# Designing a minibinder against ribonuclease VapC

The target is ribonuclease VapC from Verrucomicrobiae: MPATGNVLLDTTIVIAHFRNDPALDSKLAQAATLYLPWAVLGELYYGAYKSDHRAKTLRQVRIFLNAVVLLTPSEITAELYGQIKSTLAVAGTPIPENDIWIAALAREHRLPLATRDDHFTIVTGLTVLKW

The starting design is a 79-residue minibinder: MADRRRSYRERARRIIETDPEINRLGAEAADGNEEAMRELARELRRYMRENGYPRREYRPIVRAAFLYLVGYVDRLERQ

In silico complex, binder last:
């Protein structure tokens, strides 16, 4: 029984898959649904347009979109973004802006976040999967 | 020894690599043809229906096919 559950992906996981990292093959295939934050899609397109391999990377992004469900922000996302950013600012531990948006979506939808990035470990209310 | 079921990735790869129509659509999708991507999803479901796959496997095999193609694009460019 290969499906294990719904998972939200960050950019580090998607880039590793684009580079054929074998550690991800079974994990991506076993998830019930793969969710992709719109902010991550923005980062993927930015990476493609700045890449020495633009055409290849654009093809990979467009093919990959057929394997995922894109998550776009709502008013709930915006409120969670403000709460998370305020908490991190008070603690003196800021993280990149897009990571805050990704974390907000993960909390809003109660999705575990698959990542190789350590920035998410300090955000409360997240289940982080270090893939 | 216990019989291992092929992963969804392995089953998707085998369908793409052995069925001539799906192989053609996979190659066109890998070249960036978005209509071929939509056709590929439809043809994979038709193939699975005609070959007795349980319906619970349709979505994960289609997803695995696209994940495989992402990696295939990279391997072609690196040859």
């Amino acid at each position: 029984m290969p499906a294990t559950g719904n998972v939200l992906l960050d950019t580090t996981i998607v880039i590793a898959h684009f580079r054929n990292d074998p550690a991800l093959d079974s994990k991506l295939a076993q998830a019930a649904t793969l969710y992709l934050p719109w902010a991550v899609l923005g980062e993927l397109y930015y990476g493609a347009y700045k890449s020495d391999h633009r055409a290849k990377t654009l093809r990979q992004v467009r093919i990959f979109l057929n394997a995922v469900v894109l998550l776009t922000p709502s008013e709930i996302t915006a409120e969670l973004y403000g709460q998370i950013k305020s908490t991190l600012a008070v603690a003196g531990t800021p993280i990149p802006e897009n990571d805050i948006w990704i974390a907000a979506l993960a909390r809003e939808h109660r999705l575990p976040l698959a990542t190789r990035d350590d920035h998410f470990t300090i955000v409360t209310g997240l289940t982080v999967l270090k893939w | 020894m216990a019989d291992r079921r092929r992963s969804y990735r392995e089953r998707a790869r085998r369908i793409i690599e052995t069925d001539p129509e799906i192989n053609r659509l996979g190659a066109e999708a890998a070249d960036g043809n978005e209509e071929a991507m939509r056709e590929l999803a439809r043809e994979l479901r038709r193939y699975m229906r005609e070959n007795g796959y349980p319906r619970r496997e349709y979505r994960p095999i289609v997803r695995a096919a696209f994940l495989y193609l992402v990696g295939y694009v990279d391997r072609l460019e690196r040859q």

Every structure and change in binding described here is a computational prediction, unconfirmed by measurement.

## R5D+D31Q

Binder Arg5 has no steady target contact, and Asp31 only grazes the target's Arg59. How does R5D+D31Q affect the favourability of binding?

Prediction: It is essentially unaffected.

Asp5 brushes target Ser26 and Ala29, while Gln31 stays marginal. Both seem too peripheral for these charge changes to matter. The starting design remains the best design so far.

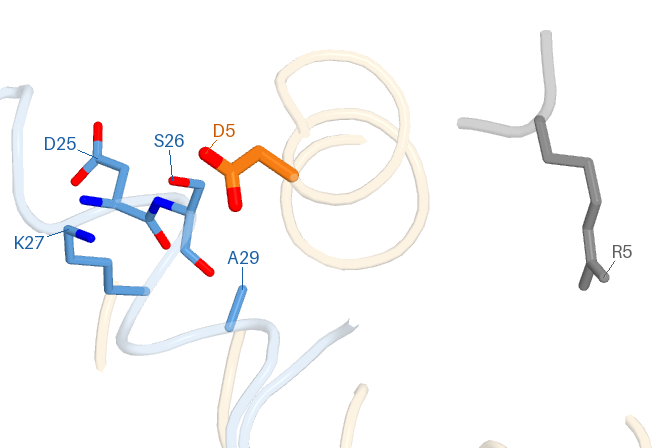
R5D near target Asp25, Ser26 and Ala29, with the old binder overlaid on the new pose (old side chain gray, new orange, target blue). In every panel, a dashed line is a polar contact in that particular model; the text counts only contacts that most of the models share.

## F66Q+L67T

In the binder's fourth helix, Phe66 packs against target Ile63 and Asn66. Leu67 touches target His17, Leu28, Phe64 and Ala67, and its backbone hydrogen-bonds to His17. Is F66Q+L67T enhancing, neutral or detrimental?

Prediction: Strongly detrimental.

The mutant cannot be placed reliably on the target. Putting two polar side chains against a largely hydrophobic patch probably removes an anchor, though either could be responsible.

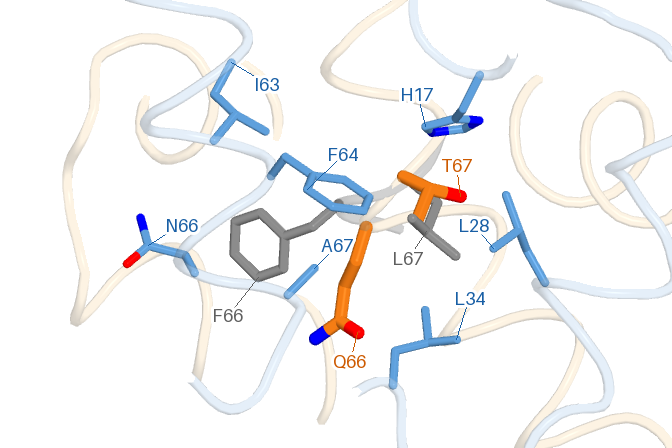
F66Q+L67T with target His17, Leu28, Ile63 and Phe64.

## F66W+G71H

Binder Phe66 rests on target Ile63 and Asn66, and Gly71 makes a backbone hydrogen bond to target Asn20. Is F66W+G71H harmful or helpful?

Prediction: Neither, apparently.

Trp66 packs on target Asn66 and Ala67, and His71 hydrogen-bonds to Asn20 and the His17 backbone. Binder Met37, however, loses its packing on target Arg62, Ile63 and Asn66. Gains and losses may cancel, and neither substitution is kept.

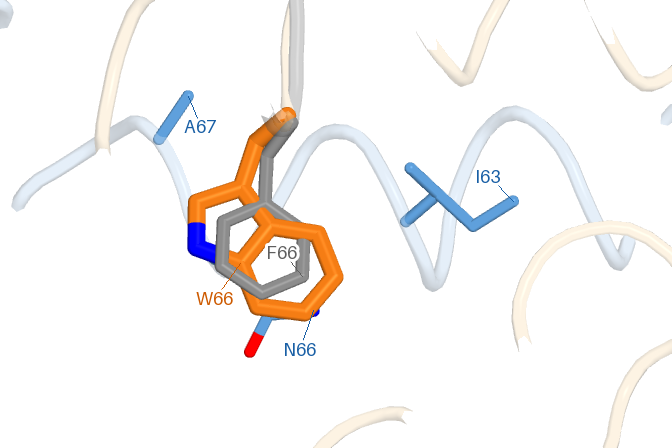
F66W beside target Ile63, Asn66 and Ala67.

## P60Y+R63K

Also in the fourth helix, binder Pro60 makes no lasting contact. Arg63 hydrogen-bonds to the backbone of target Ala29, Ala31 and Ala32, and packs on Leu34 and Ala67. Where does P60Y+R63K land relative to the best design so far?

Prediction: Above it.

Tyr60 packs on target Ala3 and Ala32. Lys63 bonds to the backbone of target Leu28, Ala29 and Ala31, where carbonyls at a helix end should suit a positive charge. Binder Tyr8 and Arg59 gain packing too. Either substitution could explain the improvement, and both are carried forward.

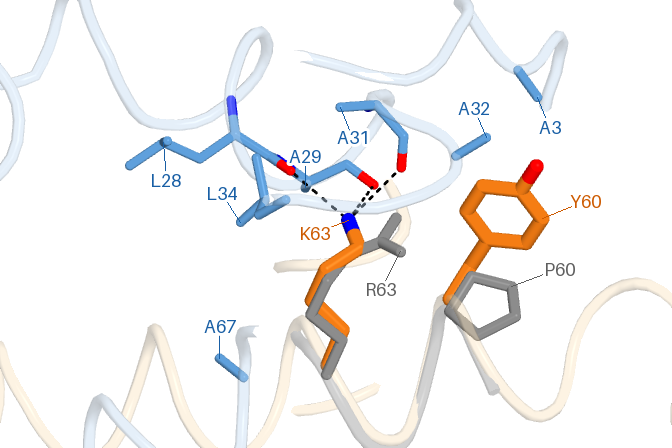
P60Y+R63K among target Ala3, Leu28, Ala29, Ala31 and Ala32.

## E34W+L67N

Glu34, in the binder's third helix, forms a salt bridge with target Arg62, while Leu67 occupies the hydrophobic patch. Is E34W+L67N an improvement?

Prediction: No, a step backward.

Trp34 packs on target Arg62 but cannot pair with its charge. Asn67 hydrogen-bonds to target His17 but leaves Leu28, Phe64 and Ala67. The new contacts probably fail to repay the lost ones.

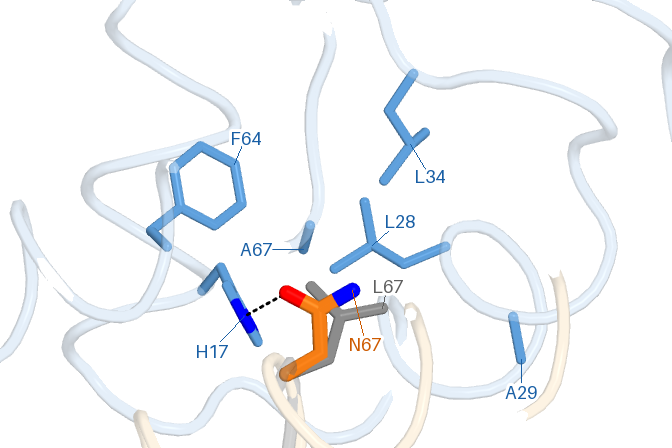
L67N facing target His17, Leu28, Phe64 and Ala67.

## K63A+R75E

Binder Lys63 makes three hydrogen bonds to the target's backbone, whereas Arg75 now only skims target Asn20. Does K63A+R75E hurt binding?

Prediction: Yes, it hurts.

Ala63 retains only its packing on target Ala67, and Glu75 remains peripheral. The missing hydrogen bonds are the likelier cause, although the charge reversal may contribute.

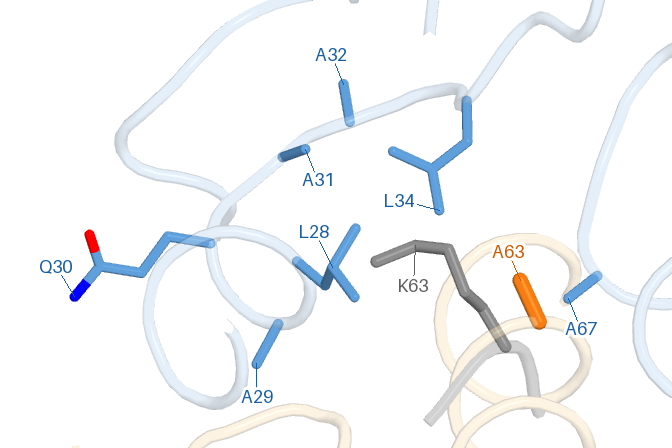
K63A near target Leu28, Ala29, Ala31 and Ala67.

## K63Y+L67F

Binder Lys63 engages the target's backbone at Leu28, Ala29 and Ala31, and Leu67 sits in the neighbouring patch. What does K63Y+L67F do to the favourability of binding?

Prediction: It goes down sharply.

Tyr63 touches only target Ala67, and Phe67 only His17 and Leu28. Despite their size, the rings make fewer contacts, suggesting that bulk cannot replace the lysine's bonding or the leucine's fit.

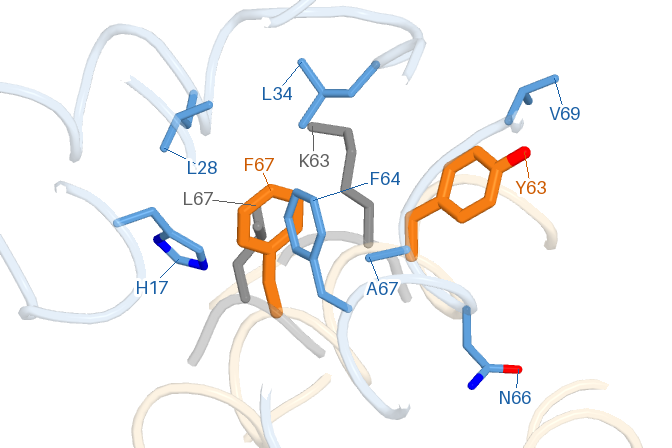
K63Y+L67F with target His17, Leu28, Phe64 and Ala67.

## Y8F+G32K

Tyr8, in the binder's first helix, packs on target Met1 and Ala29. Gly32 lies in a binder loop, just within reach of target Arg59. Does Y8F+G32K enhance affinity, reduce it or leave it alone?

Prediction: It greatly reduces it.

Phe8 shifts to target Ala3 and Gln30, Lys32 finds no steady partner, and binder Glu34 loses its salt bridge. The contacts don't fully explain so large a drop. The loop may need glycine's flexibility.

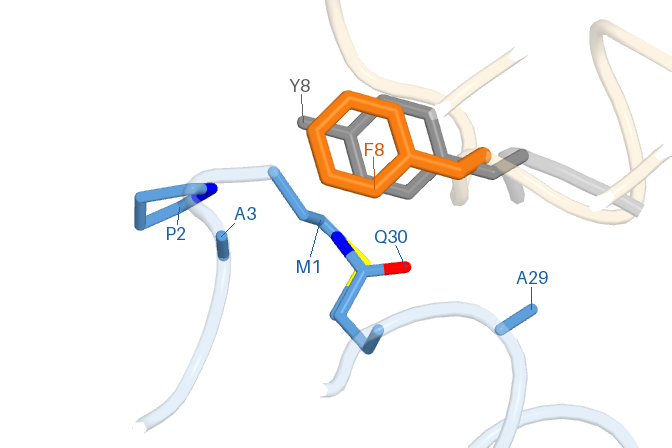
Y8F near target Met1, Ala3, Ala29 and Gln30.

## R59K+K63M

The binder's Arg59 packs on target Ala32, beside the backbone held by binder Lys63. Is R59K+K63M helpful or harmful?

Prediction: Harmful, apparently.

Lys59 has no stable contact, and Met63 packs on target Ala67 and Val68. Methionine resembles lysine in shape but lacks a side-chain hydrogen-bond donor, which plausibly explains part of the loss.

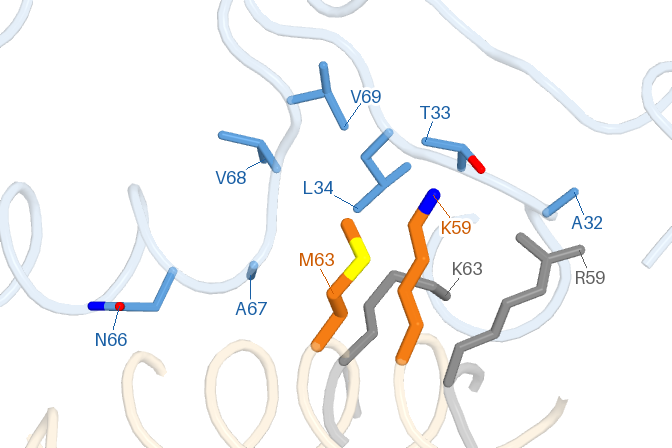
R59K+K63M with target Ala32, Ala67 and Val68.

## R5G+R9L

In the binder's first helix, Arg5 has no steady partner, while Arg9 packs and forms a salt bridge with target Asp25. Where does R5G+R9L rank against the best design so far?

Prediction: Above it.

Leu9 gives up the salt bridge but packs on target Asp25 and Ala29, and Gly5 lightly brushes the same helix. Binder Asp3 gains a hydrogen bond to target Ser26, and binder Arg4 packs on target Gln30. Shorter side chains may let the helices sit closer. Credit cannot be split, and both substitutions join P60Y+R63K.

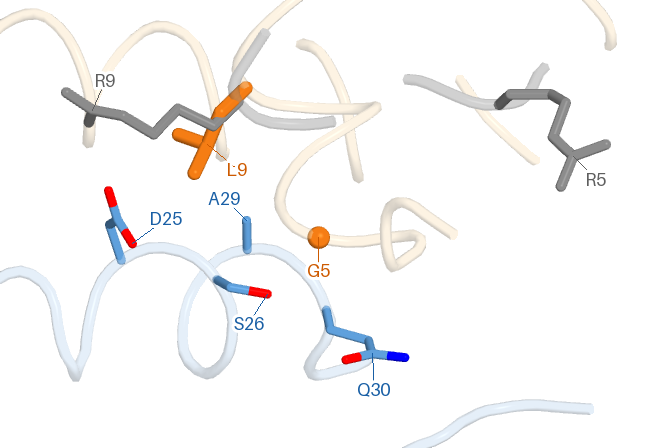
R5G+R9L along target Asp25, Ser26, Ala29 and Gln30.

## A30V+D74E

Binder Ala30, in the second helix, hydrogen-bonds through its backbone to target Arg59. Asp74 hydrogen-bonds to target Asn20 and pairs with Lys56. Does A30V+D74E improve on the best design so far?

Prediction: No, they are roughly equal.

Val30 keeps the backbone bond, which needs no particular side chain. Glu74 trades the hydrogen bond for packing and an extra salt bridge to target Arg19, apparently an even exchange. Neither is kept.

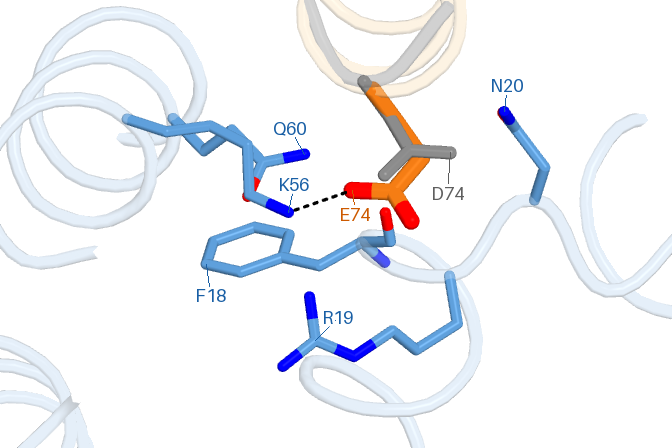
D74E among target Phe18, Arg19, Asn20 and Lys56.

## G71K+D74E

Binder Gly71 and Asp74 both hydrogen-bond to target Asn20, and Asp74 also pairs with Lys56. Does G71K+D74E hurt binding?

Prediction: No, binding is essentially unchanged.

Lys71 bonds to target Asn20 and forms a salt bridge with Asp25, while Glu74 keeps the Lys56 pairing. Such salt bridges may earn little because water competes for both charges. The mutant is set aside.

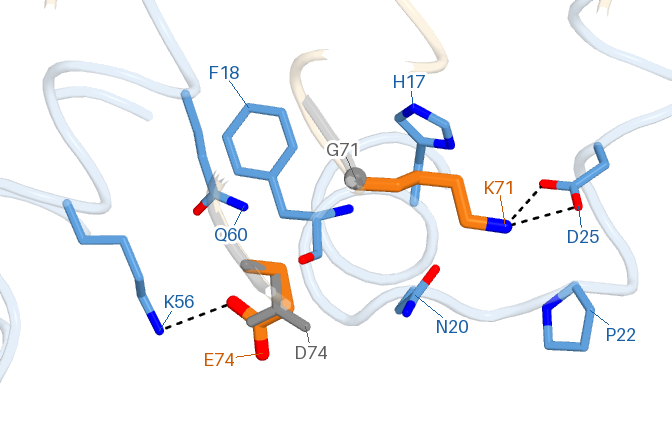
G71K+D74E with target Asn20, Asp25 and Lys56.

## A30V+G71K

Binder Ala30 and Gly71 use their backbones to hold target Arg59 and Asn20, respectively. How does A30V+G71K change the favourability of binding?

Prediction: It is about the same.

Val30 keeps its bond and Lys71 again reaches target Asp25, but binder Arg59 lets go of target Ala32. No pairing of A30V, G71K and D74E brings a gain, so all three look tolerated, and none is adopted.

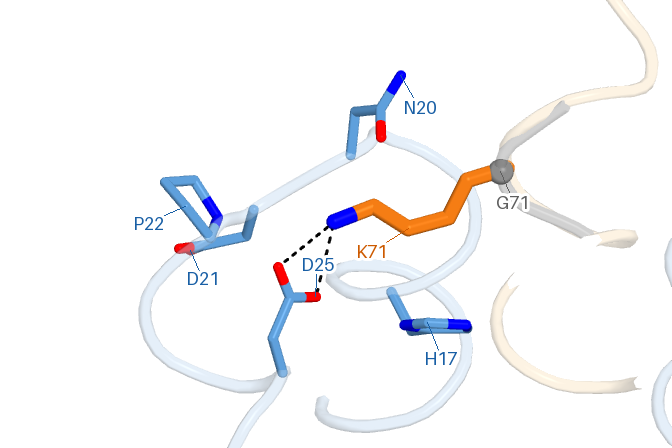
G71K beside target His17, Asn20 and Asp25.

## K63M+G71S

Binder Lys63 bonds to the target's backbone around Ala29, and Gly71 to target Asn20. Is the effect of K63M+G71S enhancing, neutral or detrimental?

Prediction: Severely detrimental.

Ser71 adds a hydrogen bond to target Asn20, but Met63 touches only Ala67, and the binder's first helix loses several contacts. Since position 71 accepts larger residues, the missing lysine is the stronger suspect.

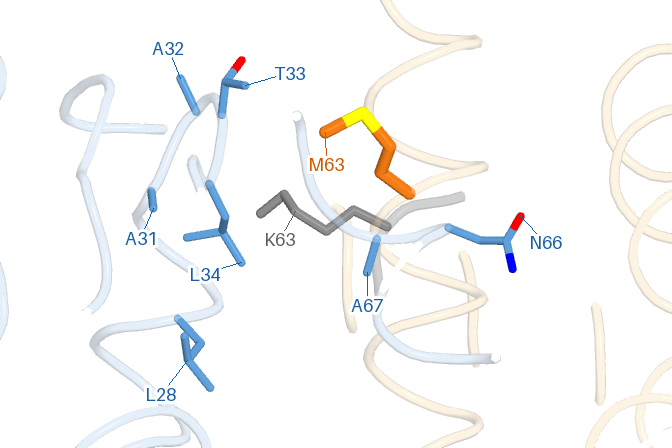
K63M near target Leu28, Ala31 and Ala67.

## A64I+L67F

Binder Ala64 just reaches target Ala29, while Leu67 packs on target His17, Leu28, Ala29, Phe64 and Ala67. Does A64I+L67F help or harm?

Prediction: It appears very harmful.

Ile64 takes over the packing on target Ala29, and Phe67 covers the patch, including Leu34. Those contacts look reasonable, but binder Arg4, Leu9 and Arg59 each lose one. The added bulk may wedge the partners apart.

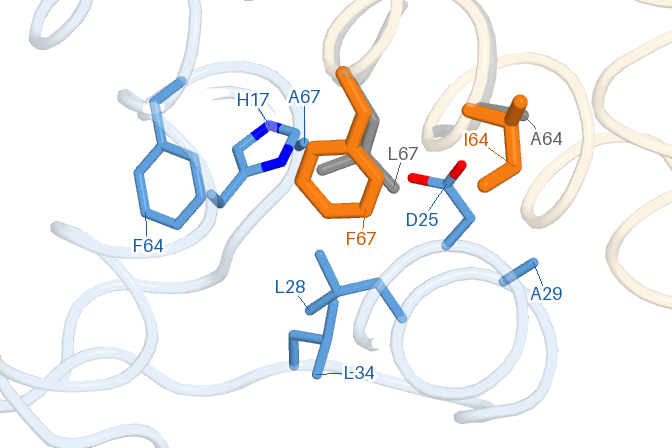
A64I+L67F against target His17, Leu28, Ala29 and Phe64.

## L9R+G71R

Binder Leu9 packs on target Asp25 and Ala29, and Gly71 bonds to target Asn20. Where does L9R+G71R fall relative to the best design so far?

Prediction: Below it.

Arg9 keeps the packing without regaining its salt bridge. Arg71 pairs with target Asp25 instead and hydrogen-bonds to His17 and Asp21. The two arginines may compete for one acidic partner, though this mutant cannot separate their effects.

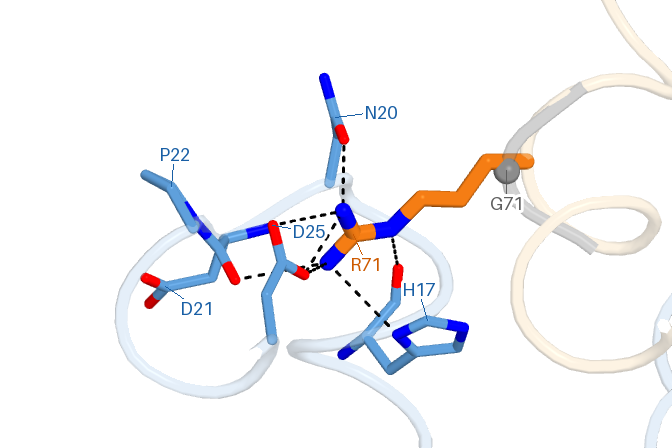
G71R with target His17, Asn20, Asp21 and Asp25.

## K63P+V73I

Binder Lys63 holds the target's backbone, and Val73, further along the same helix, packs on target Lys56 and Gln60. Is K63P+V73I an improvement?

Prediction: No, a long step backward.

Ile73 packs on target Arg59, Gln60 and Ile63, while Pro63 touches only Ala67. Proline cannot supply the lysine's hydrogen bonds and may also distort the binder's main contact helix.

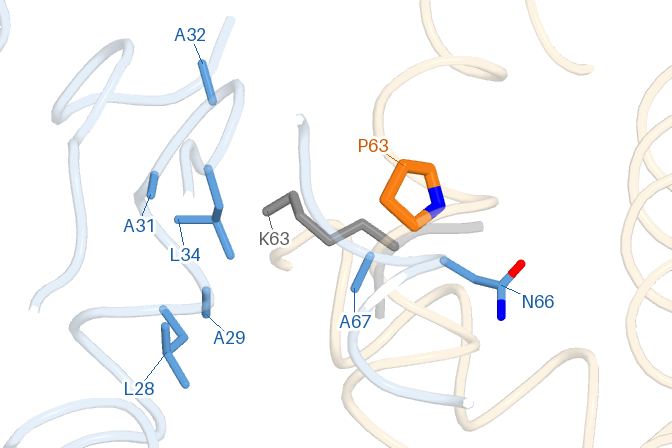
K63P near target Leu28, Ala29, Ala31 and Ala67.

## A29W+K63Y

Ala29, in the binder's second helix, grazes target Ile63, while binder Lys63 bonds to the backbone of target Leu28, Ala29 and Ala31. Does A29W+K63Y hurt binding?

Prediction: Yes, badly.

The binder adopts a different pose, with Trp29 on target Arg59 and Ile63, and Tyr63 in the hydrophobic patch, bonded to His17. Losing the lysine while adding two large rings probably destabilizes the earlier arrangement.

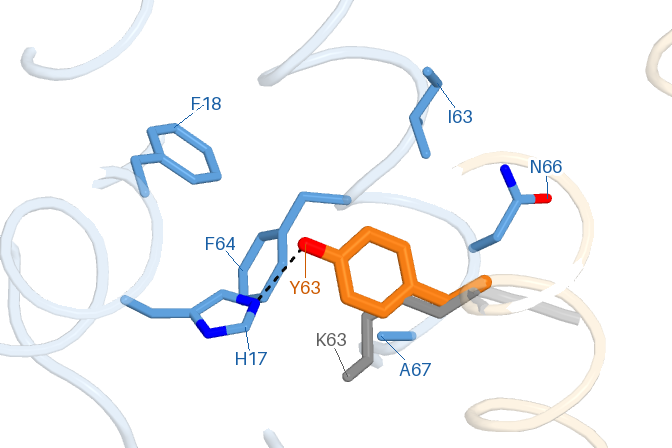
K63Y near target His17, Ile63, Phe64 and Ala67, with the old binder overlaid on the new pose.

## What this target wants

The best design overall carries R5G+R9L+P60Y+R63K: MADRGRSYLERARRIIETDPEINRLGAEAADGNEEAMRELARELRRYMRENGYPRREYRYIVKAAFLYLVGYVDRLERQ

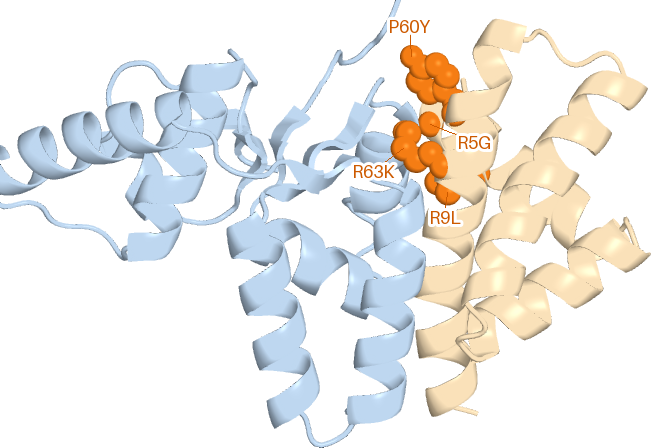
The final complex, with the target pale blue, the binder pale orange and side chains that differ from the start as orange spheres.

The predictions favor an interface built on the binder's fourth helix. Phe66, Leu67 and Val70 cover the target's patch around His17, Phe18, Leu28, Ile63, Phe64 and Ala67, with binder Met37 alongside. Position 67 appears to need a medium-sized aliphatic side chain, since every mutant with threonine, asparagine or phenylalanine there fares worse.

Position 63 favors a long, positively charged hydrogen-bond donor for the target's backbone around Leu28 to Ala32. Every mutant that replaces Lys63 is predicted to bind less well, although each also carries a second substitution.

Around this core, the predictions favor lysine at 63 together with tyrosine at 60, and glycine at 5 together with leucine at 9. Binder Glu34, Asp74 and Glu77 complement target Arg62, Lys56 and Arg59, but extra salt bridges from positions 71 and 74 bring no predicted gain. The changes to avoid are polar residues in the hydrophobic patch, extra bulk around binder positions 64 and 67, loss of the donor at 63 and, more tentatively, replacement of the binder's loop residue Gly32.